Substitutions in a Helical Minibinder against Inactive Phospholipase C-like Protein 1

The target is inactive phospholipase C-like protein 1 from Panpulmonata, possibly a single domain of it. The binder is a minibinder of 65 residues.

Target sequence: MFVFCFLTPVERVLAELGQGTPLYKVKSPTKMLERTFFLDMKNMCLYYDGSKKKNRDTSIRISKIREVREGEKDFSKKLKDLEKNLCFLLILGSTQRALCMMAEKQTTRDKWVRGLRYAIQMEQLAEQRNETDRYPFGVGFSIFQLR

Starting binder sequence: MPLSREERRRIGEQQLADLRQLIETQRRQLEAARAAGDGDEAGFQARQLRDVQDLFADKERDLAQ

The structures and the outcomes below were all computed; no laboratory affinity measurement supports them.

In the starting model, two binder helices lay against the target. On helix 1, the binder's Leu19 and Leu22 packed on target Leu125, Asp18 paired with target Arg129, and Ile11 and Gln15 rested on target Tyr135. On helix 2, the binder's Leu55 packed on target Tyr118, Gln121 and Met122. Around it, Glu41, Arg47 and Asp58 formed salt bridges with target Arg66, Glu67 and Arg114. The site therefore offered a greasy strip bordered by charges of both signs.

Each candidate was built from the best design so far, called the reference, and replaced it only if its prediction was better.

1. The first candidate carried V52I, a substitution in the middle of helix 2. It came out far behind the reference in the prediction, and the reference was kept. Val52 had packed on target Gln121; with isoleucine there, the model found no placement of the binder it could trust. The change adds a single carbon, so the spot may be tight, although the contacts alone do not explain so large a drop.

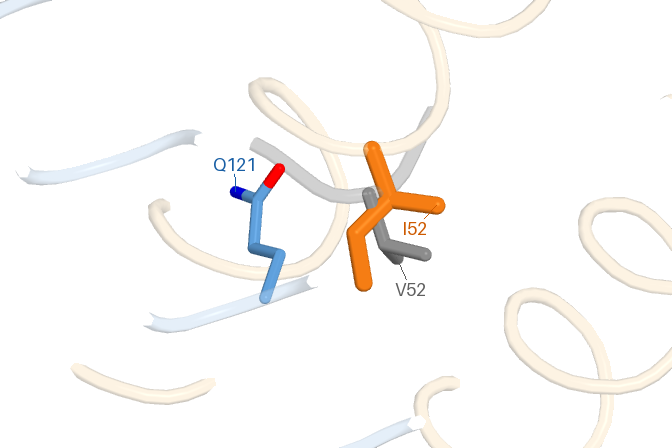
Close-up of V52I with target Gln121; the old side chain is gray, the new one orange and the target's residue blue. Dashes in these pictures mark polar contacts in a single prediction; the text counts only contacts that most of the models share.

2. The next candidate carried Q15Y, on helix 1. Computed binding was essentially unchanged, so the reference stayed. Gln15 had packed on target Tyr135, whereas Tyr15 packed on target Met122 and Leu125 in a shifted pose. Binder Lys59 gained a salt bridge with target Glu11, while binder Ile11 lost its packing on Tyr135. These gains and losses may roughly have cancelled.

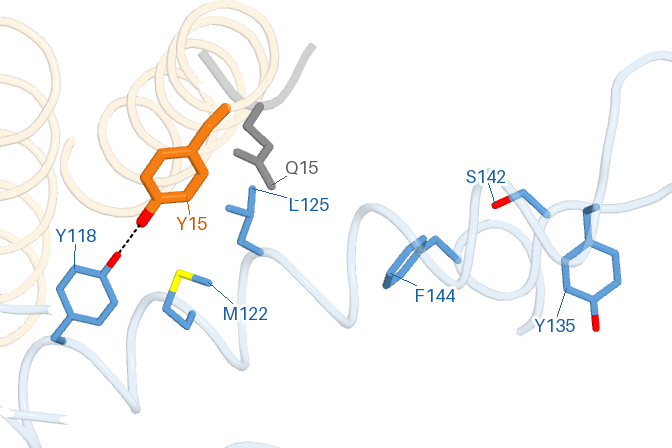
Close-up of Q15Y with target Tyr118, Met122, Leu125, Tyr135, Ser142 and Phe144.

3. Q48Y, on helix 2, was tried next. This candidate was a far poorer predicted binder, and the reference did not change. Gln48 had only grazed target Arg66, Ile120, Gln121 and Gln124, and the tyrosine version gave no dependable binding pose. A likely reason is size: a large ring may not fit where a slimmer polar chain lay lightly against the surface.

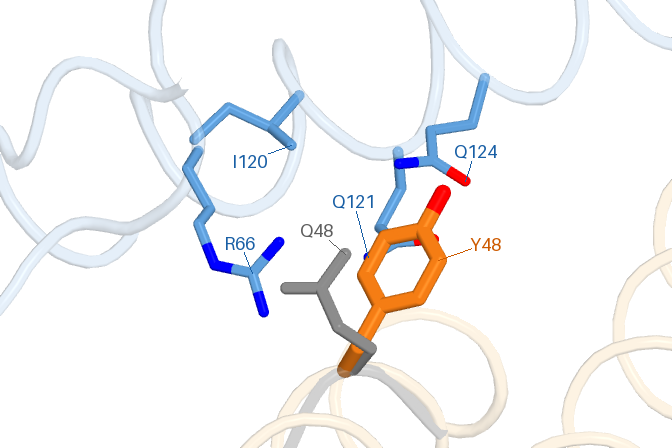
Close-up of Q48Y, laid onto the earlier design's pose, with target Arg66, Ile120, Gln121 and Gln124.

4. The fourth candidate carried D51T, also on helix 2. The substitution was expected to hurt binding badly, and it was not kept. Asp51 had packed on target Arg117 and Gln121; for the threonine variant, the predicted complex lost its certainty. Threonine has no negative charge to set beside Arg117, which may have contributed.

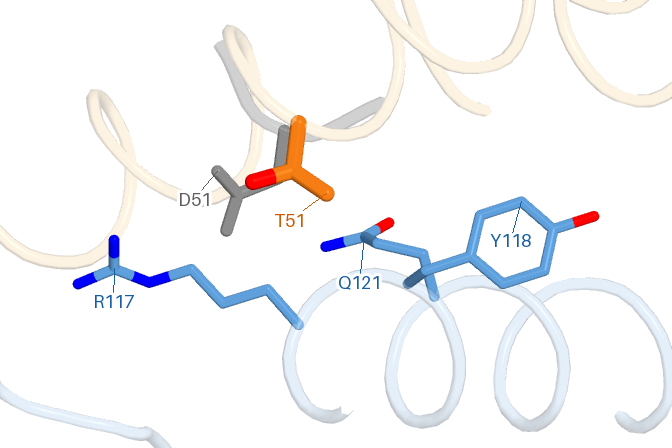
Close-up of D51T with target Arg117, Tyr118 and Gln121.

5. L3H changed a residue in the loop before helix 1. The prediction put this candidate level with the reference, which was retained. Leu3 had brushed target Val139, and His3 made no lasting contact. The pose shifted: binder Arg8 now packed on target Phe6, Asp18 on Leu125 and Leu22 on Gln121. In exchange, Ile11 left Tyr135, and Asp18 lost both its backbone hydrogen bond to Gln128 and its packing on Arg129. With so slight a contact at the start, residue 3 probably had little to lose.

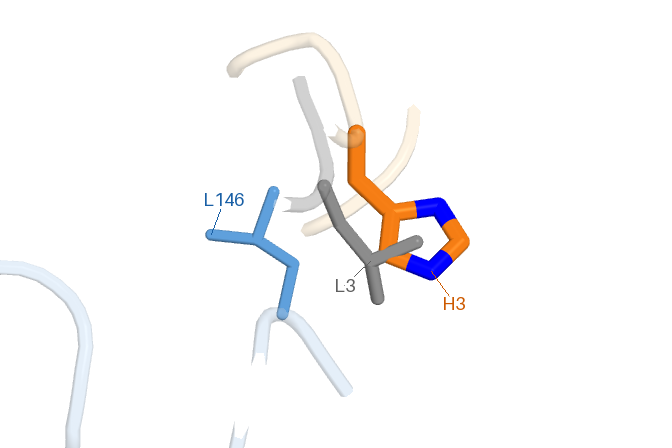
Close-up of L3H, with the old binder laid onto the new pose, and target Leu146.

6. Q15R returned to position 15 on helix 1. Computed binding went down sharply, and the reference kept its glutamine. Gln15 had packed on target Tyr135, but the arginine variant could not be placed with any assurance. Tyrosine at this position had reached the greasy Met122 and Leu125; a full positive charge is probably less at home in such surroundings.

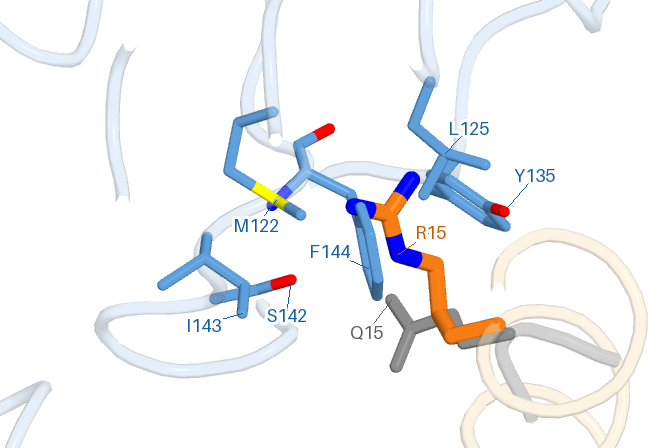
Close-up of Q15R, laid onto the earlier design's pose, with target Met122, Leu125, Tyr135, Ser142, Ile143 and Phe144.

7. The candidate with L22T, on helix 1, followed. It fell far behind in the prediction and was set aside. Leu22 had packed on target Leu125 and Gln128, and its backbone had hydrogen-bonded to Gln128. With threonine, no reliable pose emerged. Threonine is smaller and more polar, so it probably covers Leu125 less well.

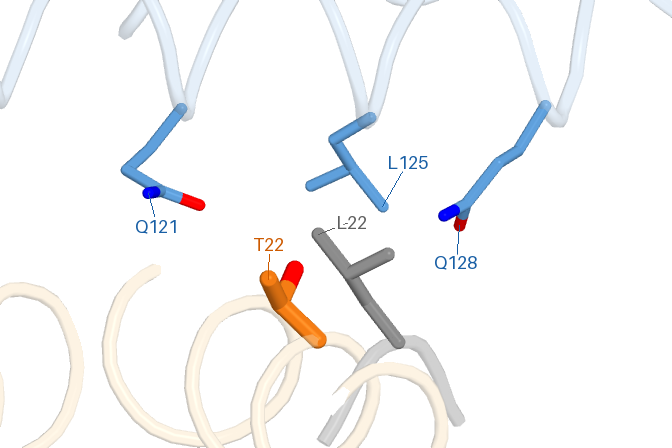
Close-up of L22T with target Gln121, Leu125 and Gln128.

8. R47K replaced one positive residue with another on helix 2. Even so, it was expected to hurt binding severely, and the reference was unchanged. Arg47 had formed a salt bridge with target Glu67, while lying near the like charge of target Arg69. The lysine version left the model unsure where the binder sat. Because lysine keeps the charge, charge alone seems not to be enough; arginine's broader end group, able to make more hydrogen bonds, may matter.

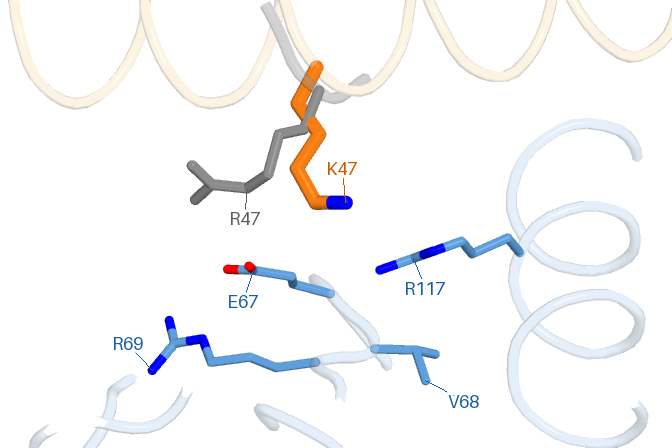
Close-up of R47K with target Glu67, Val68, Arg69 and Arg117.

9. Near the end of helix 2, D58T was tested. The candidate was a poorer predicted binder, by a plain margin, and the reference stood. Asp58 had made a salt bridge with target Arg114, and the threonine variant yielded no pose worth relying on. Threonine is uncharged and cannot form that pairing, which probably explains at least part of the loss.

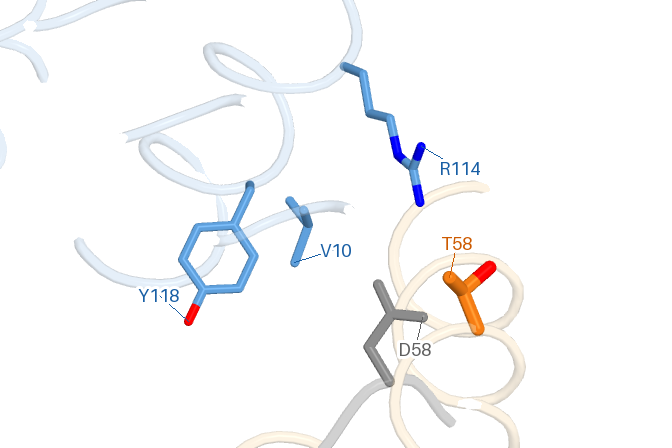
Close-up of D58T with target Val10, Arg114 and Tyr118.

10. K59R altered the neighboring residue on helix 2. This candidate came out ahead in the prediction and became the new reference, so Arg59 was carried forward. Lys59 had merely skimmed target Glu11, whereas Arg59 packed on target Phe141. Binder Leu22 also gained packing on Gln124, while Ile11 lost Tyr135. Arginine's flat end group often lies well against aromatic rings, a plausible source of the gain.

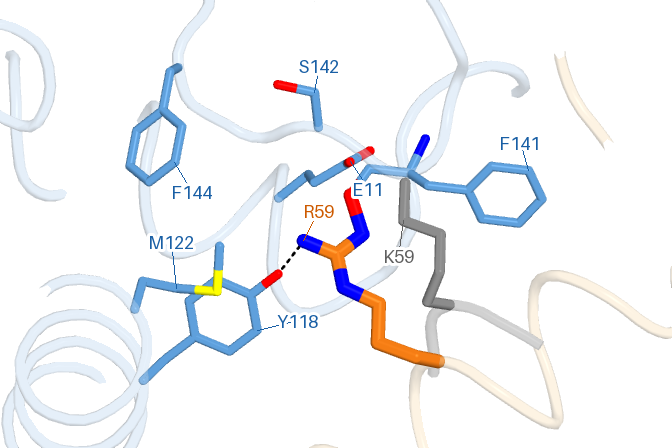
Close-up of K59R with target Glu11, Tyr118, Met122, Phe141, Ser142 and Phe144.

11. With Arg59 in place, L55I was made on helix 2. Computed binding went up by a large step, and Ile55 joined the reference. Leu55 had packed on target Tyr118 and Gln121; Ile55 held both and added Met122. Binder Gln21 also gained packing on Gln128. The two side chains are equally greasy and equal in size, so the difference probably lies in shape.

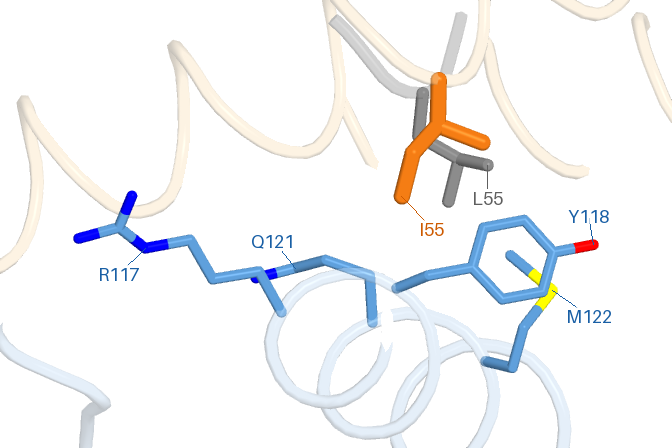
Close-up of L55I with target Arg117, Tyr118, Gln121 and Met122.

12. D18Y exchanged an acid for an aromatic residue on helix 1. The prediction placed it far below the reference, which kept Asp18. That aspartate had packed on target Leu125 and Arg129, formed a salt bridge with Arg129, and hydrogen-bonded to Gln128 through its backbone. The tyrosine variant had no trustworthy pose. Tyrosine is bulkier and lacks the negative charge, and either difference could be to blame.

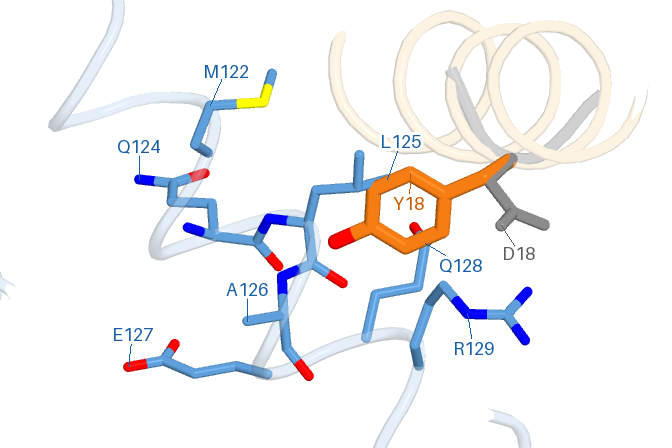
Close-up of D18Y, laid onto the earlier design's pose, with target Met122, Gln124, Leu125, Ala126, Glu127, Gln128 and Arg129.

13. R47A came back to position 47 on helix 2. It was a much poorer predicted binder, and Arg47 remained. The salt bridge with target Glu67 was again what stood to be lost, and again the binder's placement became doubtful. Alanine has neither the charge nor the reach to replace arginine here.

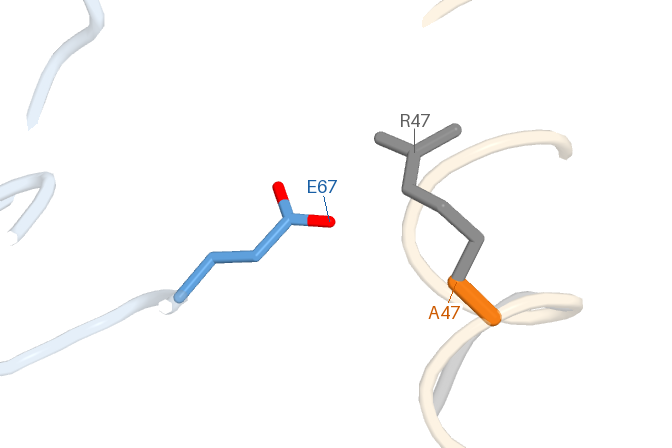
Close-up of R47A, laid onto the earlier design's pose, with target Glu67.

14. I55W tested a much larger side chain on helix 2. The change was expected to hurt binding greatly, so Ile55 stayed in the reference. Ile55 had packed on target Tyr118, Gln121 and Met122, and tryptophan left no convincing arrangement of the two proteins. The double ring is probably too bulky for a space that isoleucine filled.

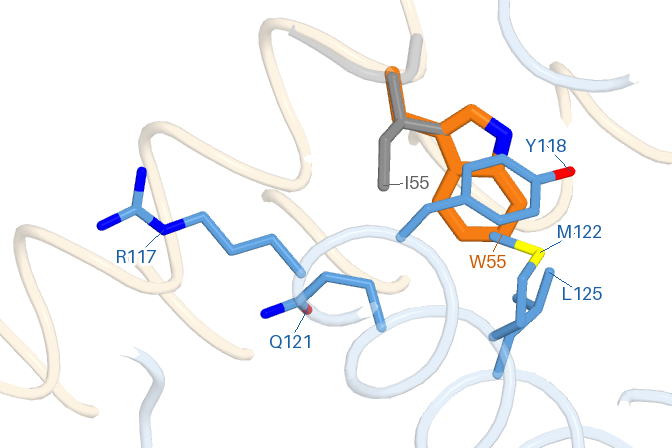
Close-up of I55W, laid onto the earlier design's pose, with target Arg117, Tyr118, Gln121, Met122 and Leu125.

15. R47H offered position 47 a third alternative. Computed binding again dropped heavily, and the reference was left alone. Arg47 had been paired with target Glu67; with histidine, the model could not commit to a pose. Histidine is shorter and often uncharged, so it is probably a weak stand-in for arginine.

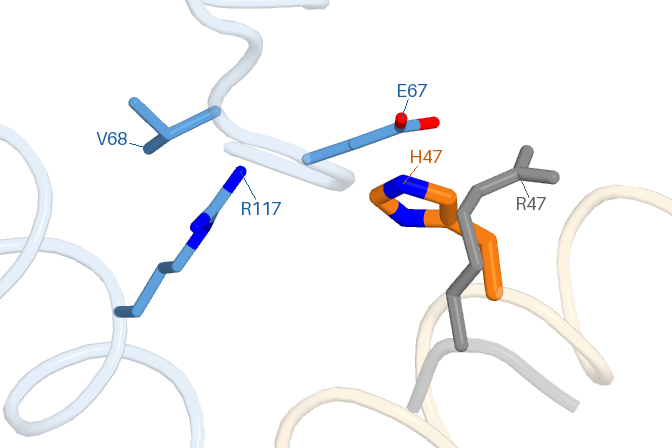
Close-up of R47H with target Glu67, Val68 and Arg117.

16. Q15F placed a purely greasy ring on helix 1. The candidate was a better predicted binder, and Phe15 was carried forward. In this reference Gln15 had no steady contact with the target, whereas Phe15 packed on target Met122 and Leu125. A greasy ring against greasy neighbors is a natural match and probably accounts for the gain.

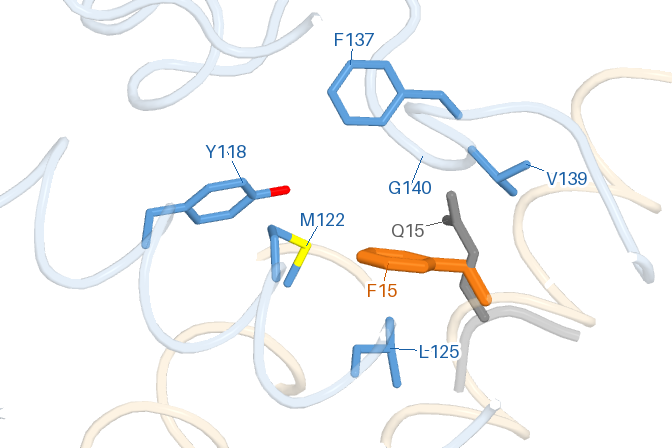
Close-up of Q15F with target Tyr118, Met122, Leu125, Phe137, Val139 and Gly140.

17. The last candidate combined I11A/Q29R/D51T/D62E, two substitutions on each helix. Together they came out ahead in the prediction, and all four were kept. Ala11, like Ile11, had no steady contact, and Arg29 just touched target Gln124. Thr51 kept Asp51's packing on Arg117 and Gln121, while residue 62 moved from Thr8 to Pro9. Binder Asp18 lost its salt bridge with Arg129, and Ile55 lost Met122. The contacts do not show where the gain arose, and no single substitution can be credited. D51T alone had looked harmful, but in an earlier reference.

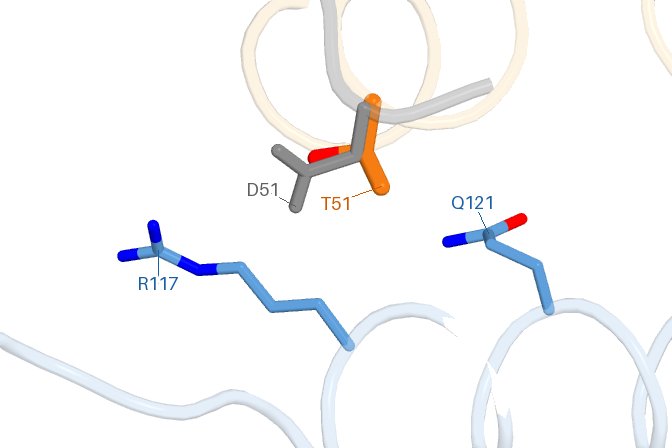
Close-up of D51T with target Arg117 and Gln121.

This last candidate was the best design overall, predicted to bind far better than the start. It carries I11A/Q15F/Q29R/D51T/L55I/K59R/D62E.

Final binder sequence: MPLSREERRRAGEQFLADLRQLIETQRRRLEAARAAGDGDEAGFQARQLRTVQDIFADRERELAQ

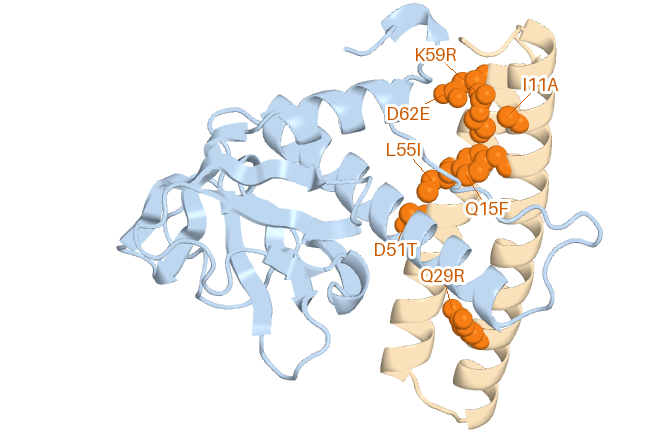
The whole final complex, with the target pale blue, the binder pale orange, and the side chains that differ from the start shown as orange spheres.

What this target wants, as far as the predictions show, is a greasy center with well-chosen polar and charged residues around it. On helix 1, they favor phenylalanine at 15, facing target Tyr118, Met122, Leu125 and Ile143, and leucine at 22, over Leu125; arginine at 15 and threonine at 22 are best avoided. On helix 2, they favor isoleucine at 55 against Tyr118 and Gln121, and disfavor tryptophan. Valine suits 52 better than isoleucine, and glutamine suits 48 better than tyrosine.

Among the charged positions, arginine at 47, facing target Glu67, has the clearest support, since lysine, alanine and histidine all fared far worse. Aspartate is favored over tyrosine at 18 and over threonine at 58, though neither appears in a salt bridge in the final model. Arginine is favored over lysine at 59, although its packing moved from Phe141 to Thr8. Position 51 remains open: threonine looked poor alone but was acceptable within the final combination. The separate effects of alanine at 11, arginine at 29 and glutamate at 62 are unknown.